User: The target is a STAS-like domain-containing protein from Neisseria: MSDTVTLRIANYSNDPWGRNDEDNAKGLNGASFREKHLLPALEKSQTVIIDFNGLRDYLDSAFLGGVFVDLVKKNGFTYDQVRDRVKIHADFQYYPLTVGKILDLAESEQERLARLAQN
The starting nanobody, numbered sequentially along its chain, is: QVQLQESGGGLVQAGGSLRLSCAASGSISGSNITGWYRQAPGKQRELVAAIIDDEAVMYANSVKGRFTISRDNAANTVYLQMNSLKPEDTAVYYCNVLGKRSKGGLYPYWGQGTQVTVSS

The two are predicted to dock like this:
């Protein structure tokens, strides 16, 4: 198992967008990037760096949720595991800030739903 | 499409103030992120201040308490009030707007930049 590997999204698509196939079935979306590239990389390396540079258009929270949040919701990761094992390389600080925000919000919602289910 | 033009830069003494303006050629209301970045010679472009979803404001730690970002949607203009300026604030300042595309994703619009020089 190597220690770290880097995945550059621009290497896989010139026009990635959308959370999943409901949004963008013909192209690279968050779910397809996660399934085809991110999950295999996480099996081989302790840490995966996602490089967001080189894209003409910026990825919105739908795509980012399909990559990061859905590791928890679909693939059995904890939020701490995602933060620890999946890192961001980006010149534009929008990416680390937005990913941090959507992970925090999703974690808080999971905690809220867990409390409601305990009634 | 949105075109952005910065103004208000210049030479100022340390401790002084400047107000930067960024005029947009189209509506900037409803943009996900509107903000200011800066780049000093030999350094990477860094975030200074941003307005997110017309609600949240964030600042780089180095400018908190000294800089204030605001937006006038009727004038399609974003402002950066810079007080207590220091020589390390010397940089080209860029306005940035992330606007939605018709099919998804965000398109970055950048201005040409305005120089701010703070002398000791």
């Amino acid at each position: 198992m190597s220690d770290t590997v880097t995945l550059r999204i621009a290497n896989y698509s010139n026009d990635p967008w959308g959370r999943n196939d409901e949004d963008n079935a013909k192209g690279l979306n968050g779910a397809s990037f996660r399934e085809k590239h991110l999950l295999p990389a996480l099996e081989k390396s302790q840490t995966v760096i996602i490089d967001f540079n080189g894209l003409r258009d910026y990825l919105d929270s739908a795509f980012l949720g399909g990559v990061f949040v859905d590791l928890v919701k679909k693939n059995g990761f904890t939020y701490d595991q995602v933060r620890d094992r999946v890192k961001i390389h980006a010149d534009f600080q929008y990416y680390p800030l937005t990913v941090g925000k959507i992970l925090d919000l999703a974690e808080s919602e999971q905690e809220r739903l867990a409390r409601l289910a305990q009634n | 499409q949105v075109q952005l033009q910065e103004s208000g830069g210049g030479l100022v003494q340390a401790g002084g103030s400047l107000r930067l303006s960024c005029a947009a050629s189209g509506s900037i209301s409803g943009s996900n992120i509107t903000g200011w970045y800066r780049q000093a010679p030999g350094k990477q472009r860094e975030l200074v201040a941003a307005i997110i979803d017309d609600e949240a404001v964030m600042y780089a730690n180095s400018v908190k308490g000294r800089f204030t970002i605001s937006r006038d949607n009727a004038a399609n203009t974003v402002y950066l009030q810079m007080n207590s300026l220091k020589p390390e604030d010397t940089a080209v300042y860029y306005c940035n707007v992330l606007g939605k595309r018709s099919k998804g994703g965000l398109y970055p619009y950048w201005g040409q930049g305005t120089q701010v020089t703070v002398s000791s």

Advisor: All structures and effects here come from prediction, not measurement, and real binding may differ.

User: Assume R101Y and G105P are introduced into the binder. Is binding predicted to drop?

Advisor: Yes, it is predicted to drop. These CDR3 replacements remove a positive charge and stiffen the backbone. Neither this design nor the start can be placed reliably on the target, so contacts offer no explanation. The start remains the incumbent, the design to beat.

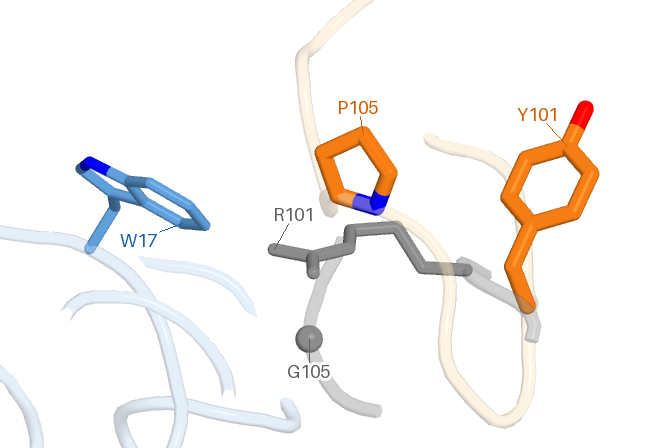
R101Y and G105P near target W17, with the old binder laid onto the new pose, old side chains in gray, new ones in orange and target residues in blue. In every panel, a dashed line is a polar contact in that particular model; only those that persist from model to model count as bonds in the text.

User: Do R101D and G105L sacrifice predicted binding strength?

Advisor: Yes, predicted strength falls. One reverses a CDR3 charge and the other puts a hydrophobic side chain in place of flexible glycine. The placement stays uncertain, so neither can be blamed individually.

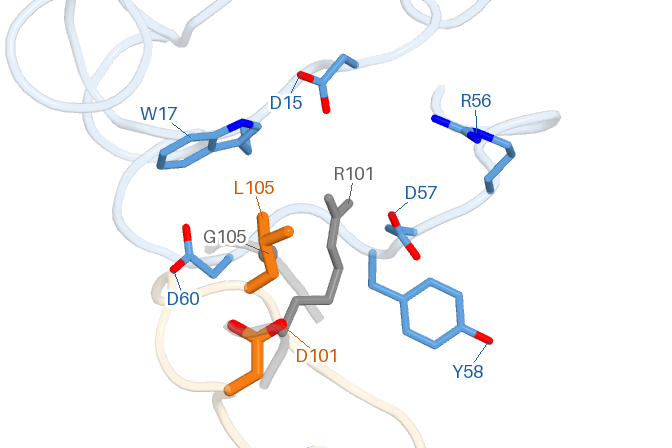
R101D and G105L with target D15, W17, R56, D57, Y58 and D60.

User: Might R101Y with L106P make a weaker predicted binder?

Advisor: Yes, it is expected to be weaker. Besides the loss of arginine's charge, proline removes a backbone hydrogen-bond donor from CDR3. Whether that matters is unclear without a dependable pose.

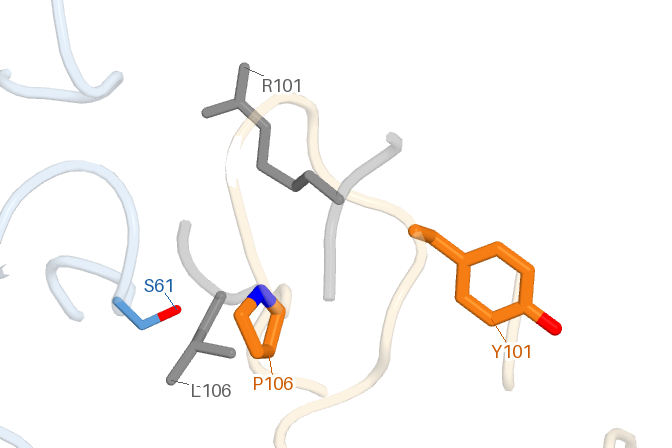
R101Y and L106P near target S61, with the old binder laid onto the new pose.

User: Suppose Y107W and P108Q go in. Does predicted binding drop?

Advisor: Yes, computed binding drops. CDR3 gains a larger aromatic ring and loses a proline's rigidity, but still finds no definite site on the target.

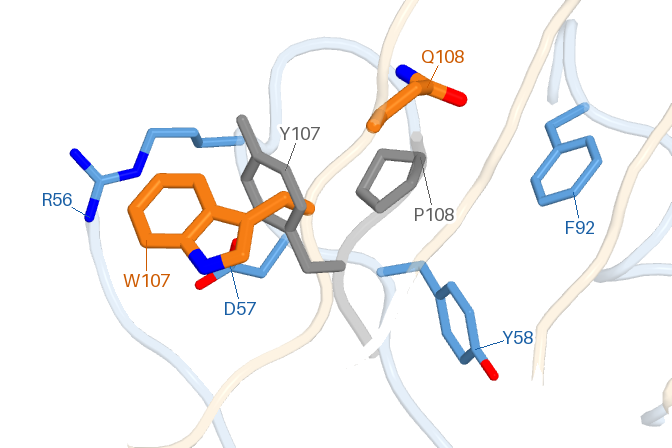
Y107W and P108Q with target R56, D57, Y58 and F92.

User: Do R101I and K103W cost any predicted strength?

Advisor: Yes, modelled strength is lost. Two positive CDR3 side chains become hydrophobic, and the pose remains unresolved. Every design that replaces binder R101 so far fares worse, though always alongside another replacement.

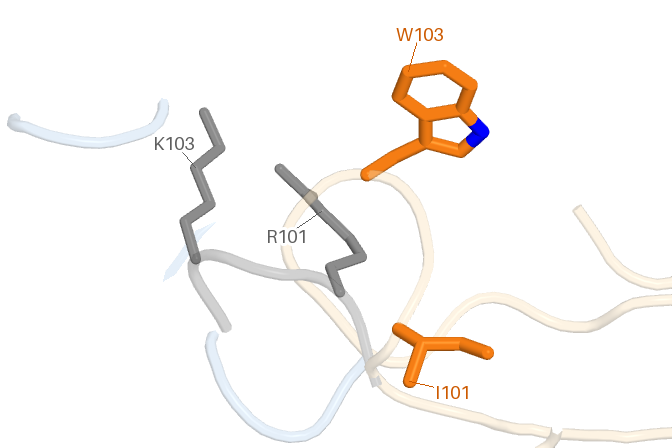
R101I and K103W, with the old binder laid onto the new pose and no target residue close enough to draw.

User: Could you tell me whether P108Q alone weakens predicted binding?

Advisor: Yes, it is predicted to bind more weakly. This isolates the replacement. Proline may usefully restrict the shape of CDR3, but there are no trustworthy contacts to support that inference.

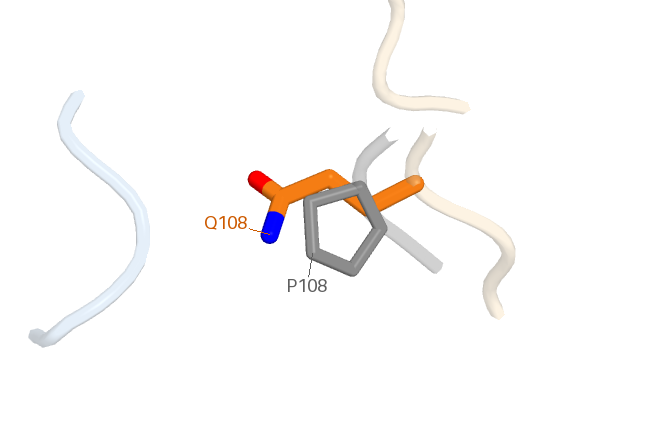
P108Q, with the old binder laid onto the new pose and no target residue close enough to draw.

User: Assume L106R and Y107K are introduced. Is binding expected to fall?

Advisor: Yes, it is expected to fall. Two neighbouring, largely hydrophobic CDR3 residues become long and positively charged, and the way the binder meets the target is still undetermined.

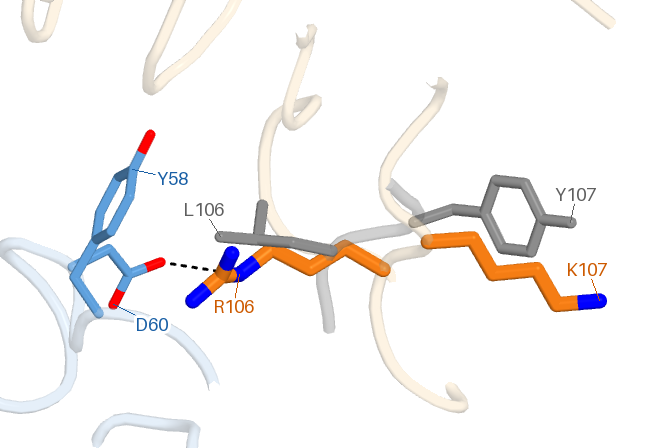
L106R and Y107K near target Y58 and D60, with the old binder laid onto the new pose.

User: Do L106V and P108D give up predicted strength?

Advisor: Yes, computed strength declines. Valine shortens one CDR3 side chain, while aspartate adds negative charge and frees the backbone. Again no reliable pose emerges, and the start is still the incumbent.

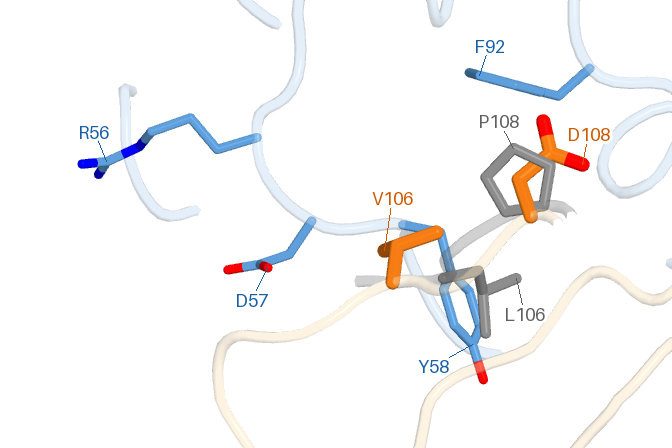
L106V and P108D near target R56, D57, Y58 and F92, with the old binder laid onto the new pose.

User: I wonder whether D53E with Y107R makes a weaker predicted binder.

Advisor: Not weaker; it is predicted to be far stronger, and a credible pose appears. Binder R107, in CDR3, lies against target D57 and forms a salt bridge with it, despite the like charge of target R56 nearby. Binder E53, in CDR2, makes no consistent contact.

The salt bridge plausibly helps anchor the loop, but neither replacement is tested alone. Nor does positive charge at 107 guarantee a gain, given the result for Y107K with L106R. Both replacements carry forward in the new incumbent.

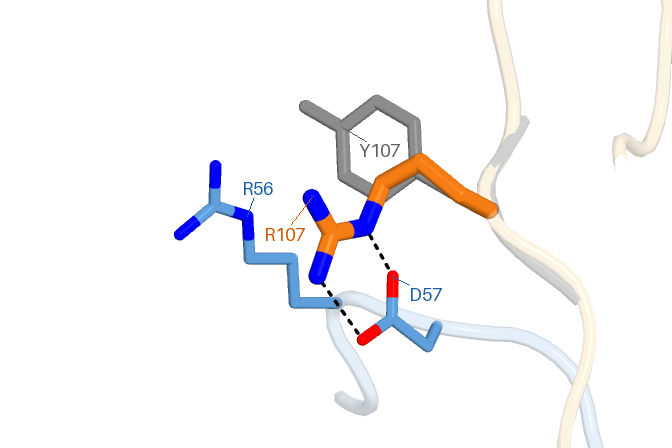
Y107R with target R56 and D57.

User: Suppose V57I and P108Q are added to that incumbent. Does predicted binding drop?

Advisor: Yes, it is predicted to drop sharply, and the pose becomes unreliable. In the incumbent, binder V57 in CDR2 has no regular partner, while P108 rests against target Y58. Losing that ring contact and proline's rigidity could explain the drop. P108Q also fares worse alone in the starting binder, though V57I may contribute here.

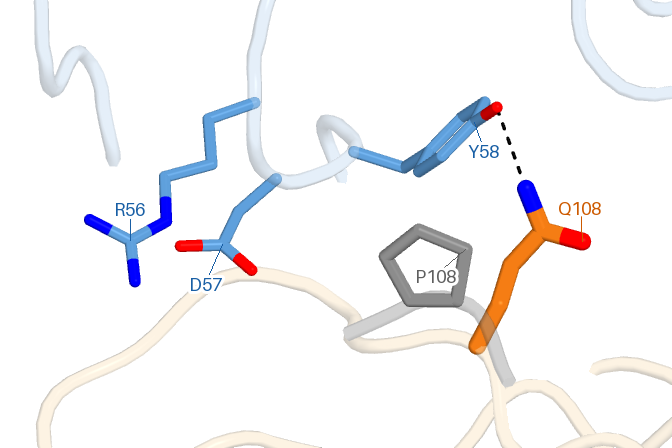
P108Q with target R56, D57 and Y58.

User: Do G104Y and R107V sacrifice predicted strength?

Advisor: Yes, a great deal of predicted strength goes, along with any clear placement. Binder G104 only grazes target W17 and D60, and tyrosine may be too bulky for that CDR3 turn. Valine cannot reproduce R107's salt bridge to target D57. Either could be responsible.

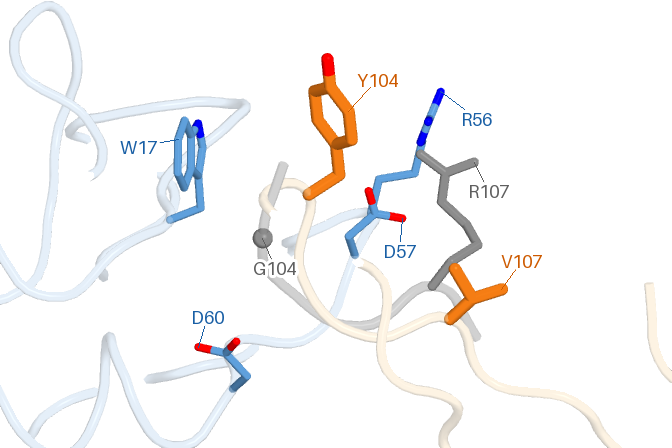
G104Y and R107V with target W17, R56, D57 and D60.

User: Might I33L with R101S weaken the modelled binding?

Advisor: Yes, modelled binding is much weaker and the pose is in doubt. In the incumbent, I33 in CDR1 contacts target Y94, and R101 forms salt bridges with target D15 and D57. Leucine keeps the hydrophobic character, whereas serine has neither arginine's reach nor its charge. That makes R101S the likelier cause, although it is not isolated.

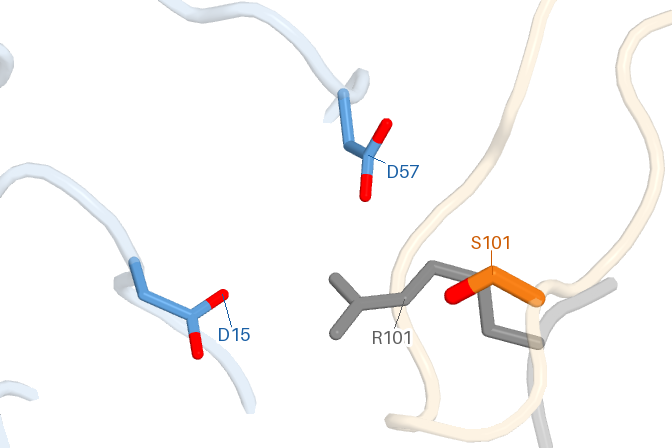
R101S with target D15 and D57.

User: Assume L106N and P108L are introduced. Is binding predicted to fall?

Advisor: Yes, it is predicted to fall steeply, with no dependable pose left. Binder L106 nestles against target Y58, D60 and Y94, and its backbone hydrogen-bonds to that of target Y58. Polar asparagine probably suits those aromatic rings poorly, while leucine at 108 lacks the constrained shape that proline presents to target Y58.

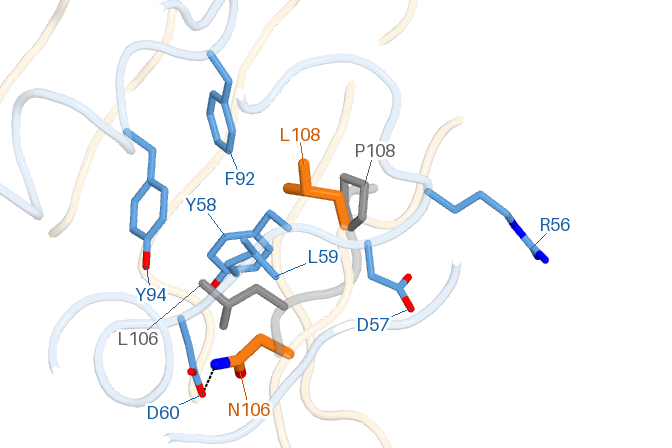
L106N and P108L with target R56, D57, Y58, L59, D60, F92 and Y94.

User: Do G104D and L106I cost predicted strength?

Advisor: Yes, the computed loss is large, and the binder's position becomes uncertain. Aspartate puts negative charge where glycine sits near target D60, which may cause repulsion. Isoleucine is still hydrophobic, but it branches closer to the backbone and could disturb the hydrogen bond to target Y58.

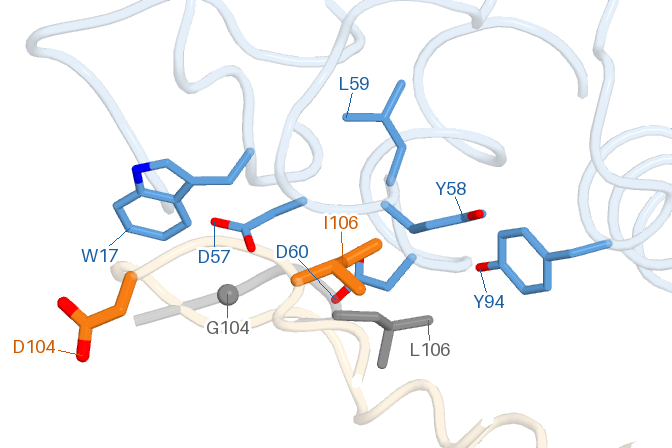
G104D and L106I laid onto the earlier design's pose, with target W17, D57, Y58, L59, D60 and Y94.

User: Could you tell me whether L106Y with R107L gives a weaker predicted binder?

Advisor: Yes, it is expected to be far weaker, and it cannot be placed with confidence. Tyrosine may crowd the space leucine fills beside target Y58 and Y94. As with valine earlier, a hydrophobic residue at binder position 107 cannot pair with the charge of target D57. The incumbent stands.

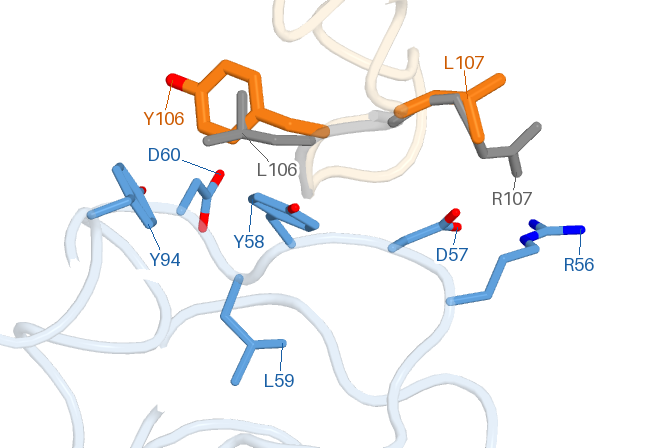
L106Y and R107L with target R56, D57, Y58, L59, D60 and Y94.

User: Suppose I33P and K103P go in. Is binding expected to drop?

Advisor: No, it is expected to rise. Binder P33 keeps isoleucine's contact with target Y94. P103 gives up lysine's salt bridge to target D15 but stays against target W17. Elsewhere, binder E53 gains a hydrogen bond to target S61, and binder A56 meets target K101.

Proline often sits well on aromatic rings, and stiffer loops may outweigh the lost salt bridge, though the credit cannot be divided between the replacements. This design becomes the incumbent, with both prolines.

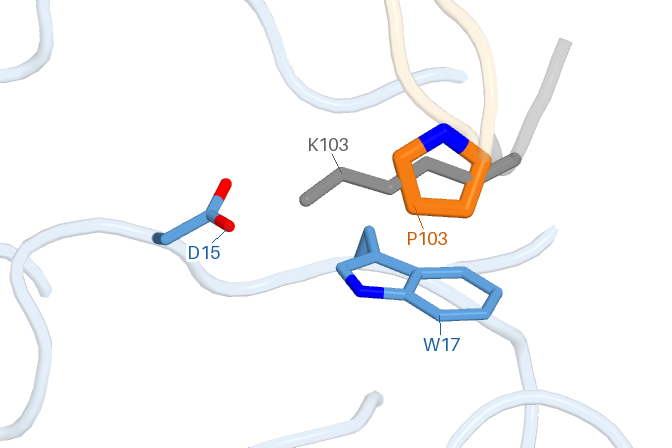
K103P with target D15 and W17.

User: Do E53R and L98M sacrifice predicted strength?

Advisor: Yes, predicted strength falls heavily and the pose is no longer reliable. Arginine reverses the charge of binder E53, which hydrogen-bonds to target S61 in the incumbent. Binder L98, in CDR3, lies against target Y58 and Y94, and the more flexible methionine may fill that space less snugly. The two effects cannot be separated.

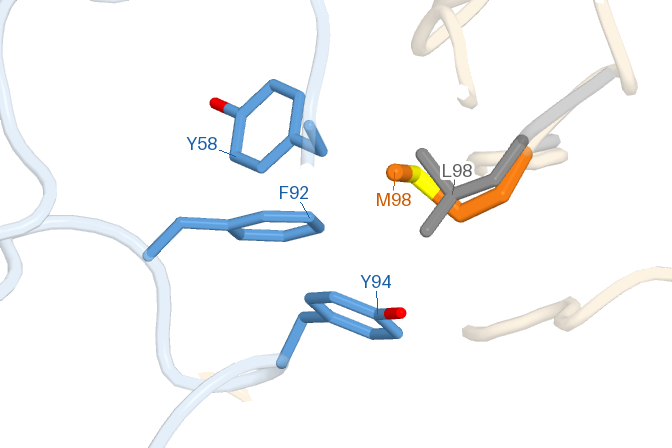
L98M with target Y58, F92 and Y94.

User: I wonder whether S102R with G104M weakens predicted binding.

Advisor: Yes, it is predicted to be much weaker. Binder position 102 has no lasting target contact as either serine or arginine. M104 reaches target W17, G18 and D23, where glycine only brushes W17, so the contacts do not explain the loss. The loop may need glycine's backbone freedom, which would also fit the tyrosine and aspartate designs, but each includes a second replacement.

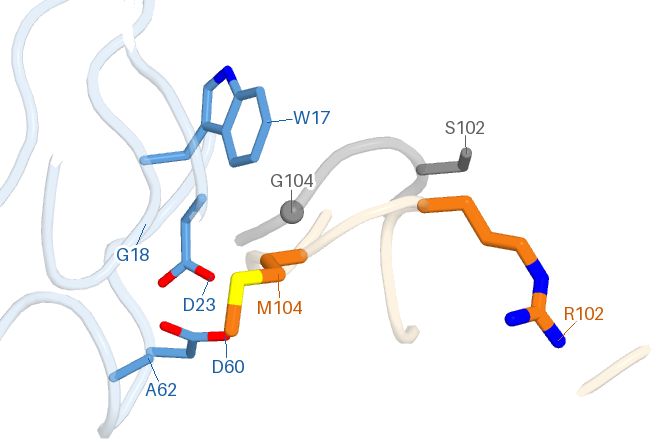
S102R and G104M with target W17, G18, D23, D60 and A62.

User: Assume M58Y is introduced into the binder. Is binding predicted to drop?

Advisor: No, it is predicted to rise. At this CDR2 position, both methionine and tyrosine contact L97 on a target helix. Binder I52 now meets target T98 and binder E55 forms a salt bridge with target K101, while the contacts of binder A56 with target K101 and binder W110 with target F92 disappear.

The gain belongs to this single replacement, perhaps because the broad, rigid ring seats CDR2 better along the helix. It joins the incumbent.

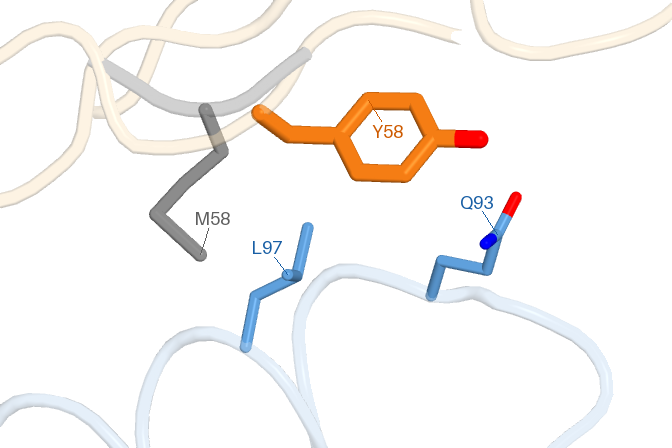
M58Y with target Q93 and L97.

User: Which design comes out best, and what does this target want from a binder?

Advisor: The best carries I33P, D53E, M58Y, K103P and Y107R. It is predicted to bind far better than the start, with moderate confidence in the interface.

Its sequence is: QVQLQESGGGLVQAGGSLRLSCAASGSISGSNPTGWYRQAPGKQRELVAAIIEDEAVYYANSVKGRFTISRDNAANTVYLQMNSLKPEDTAVYYCNVLGKRSPGGLRPYWGQGTQVTVSS

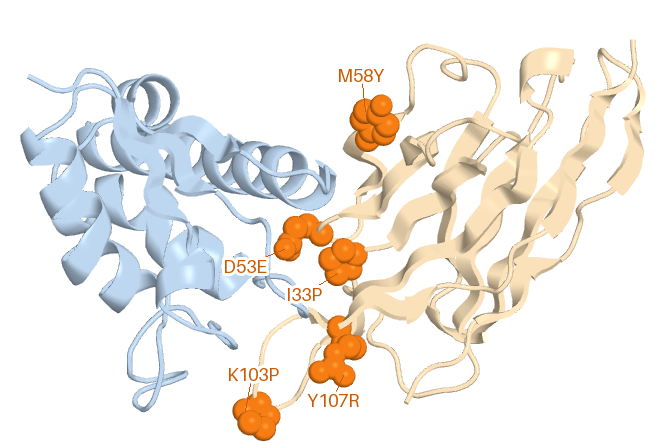
The whole final complex, with the target in pale blue, the binder in pale orange and side chains that differ from the start as orange spheres.

The predictions favor a CDR3 that brings long, positive side chains to the target's acidic loop residues. Binder R101 pairs with target D15 and D57, binder R107 with target D57, and binder K100 with target D60.

They also favor compact nonpolar side chains against the target's aromatic rings. Binder L98 meets target Y58, F92 and Y94, and binder L106 contacts target Y58 and Y94 while making a backbone hydrogen bond to the former. Binder P33, P103 and P108 rest on target Y94, W17 and Y58, respectively.

Along the target helix, the favored arrangement has the binder's aromatic Y58 on target L97, hydrophobic I52 on target L97 and T98, and V57 and acidic E55 at target K101. Framework residues Y37 and L47 add contacts with target F92 and Q93.

The predictions argue against removing the binder's positive charge at 101 or 107, reshaping L98 or L106, and replacing G104 or P108, even when a larger side chain adds contacts. Apart from P108Q, these warnings rest on paired replacements, so the cost at each position remains an inference.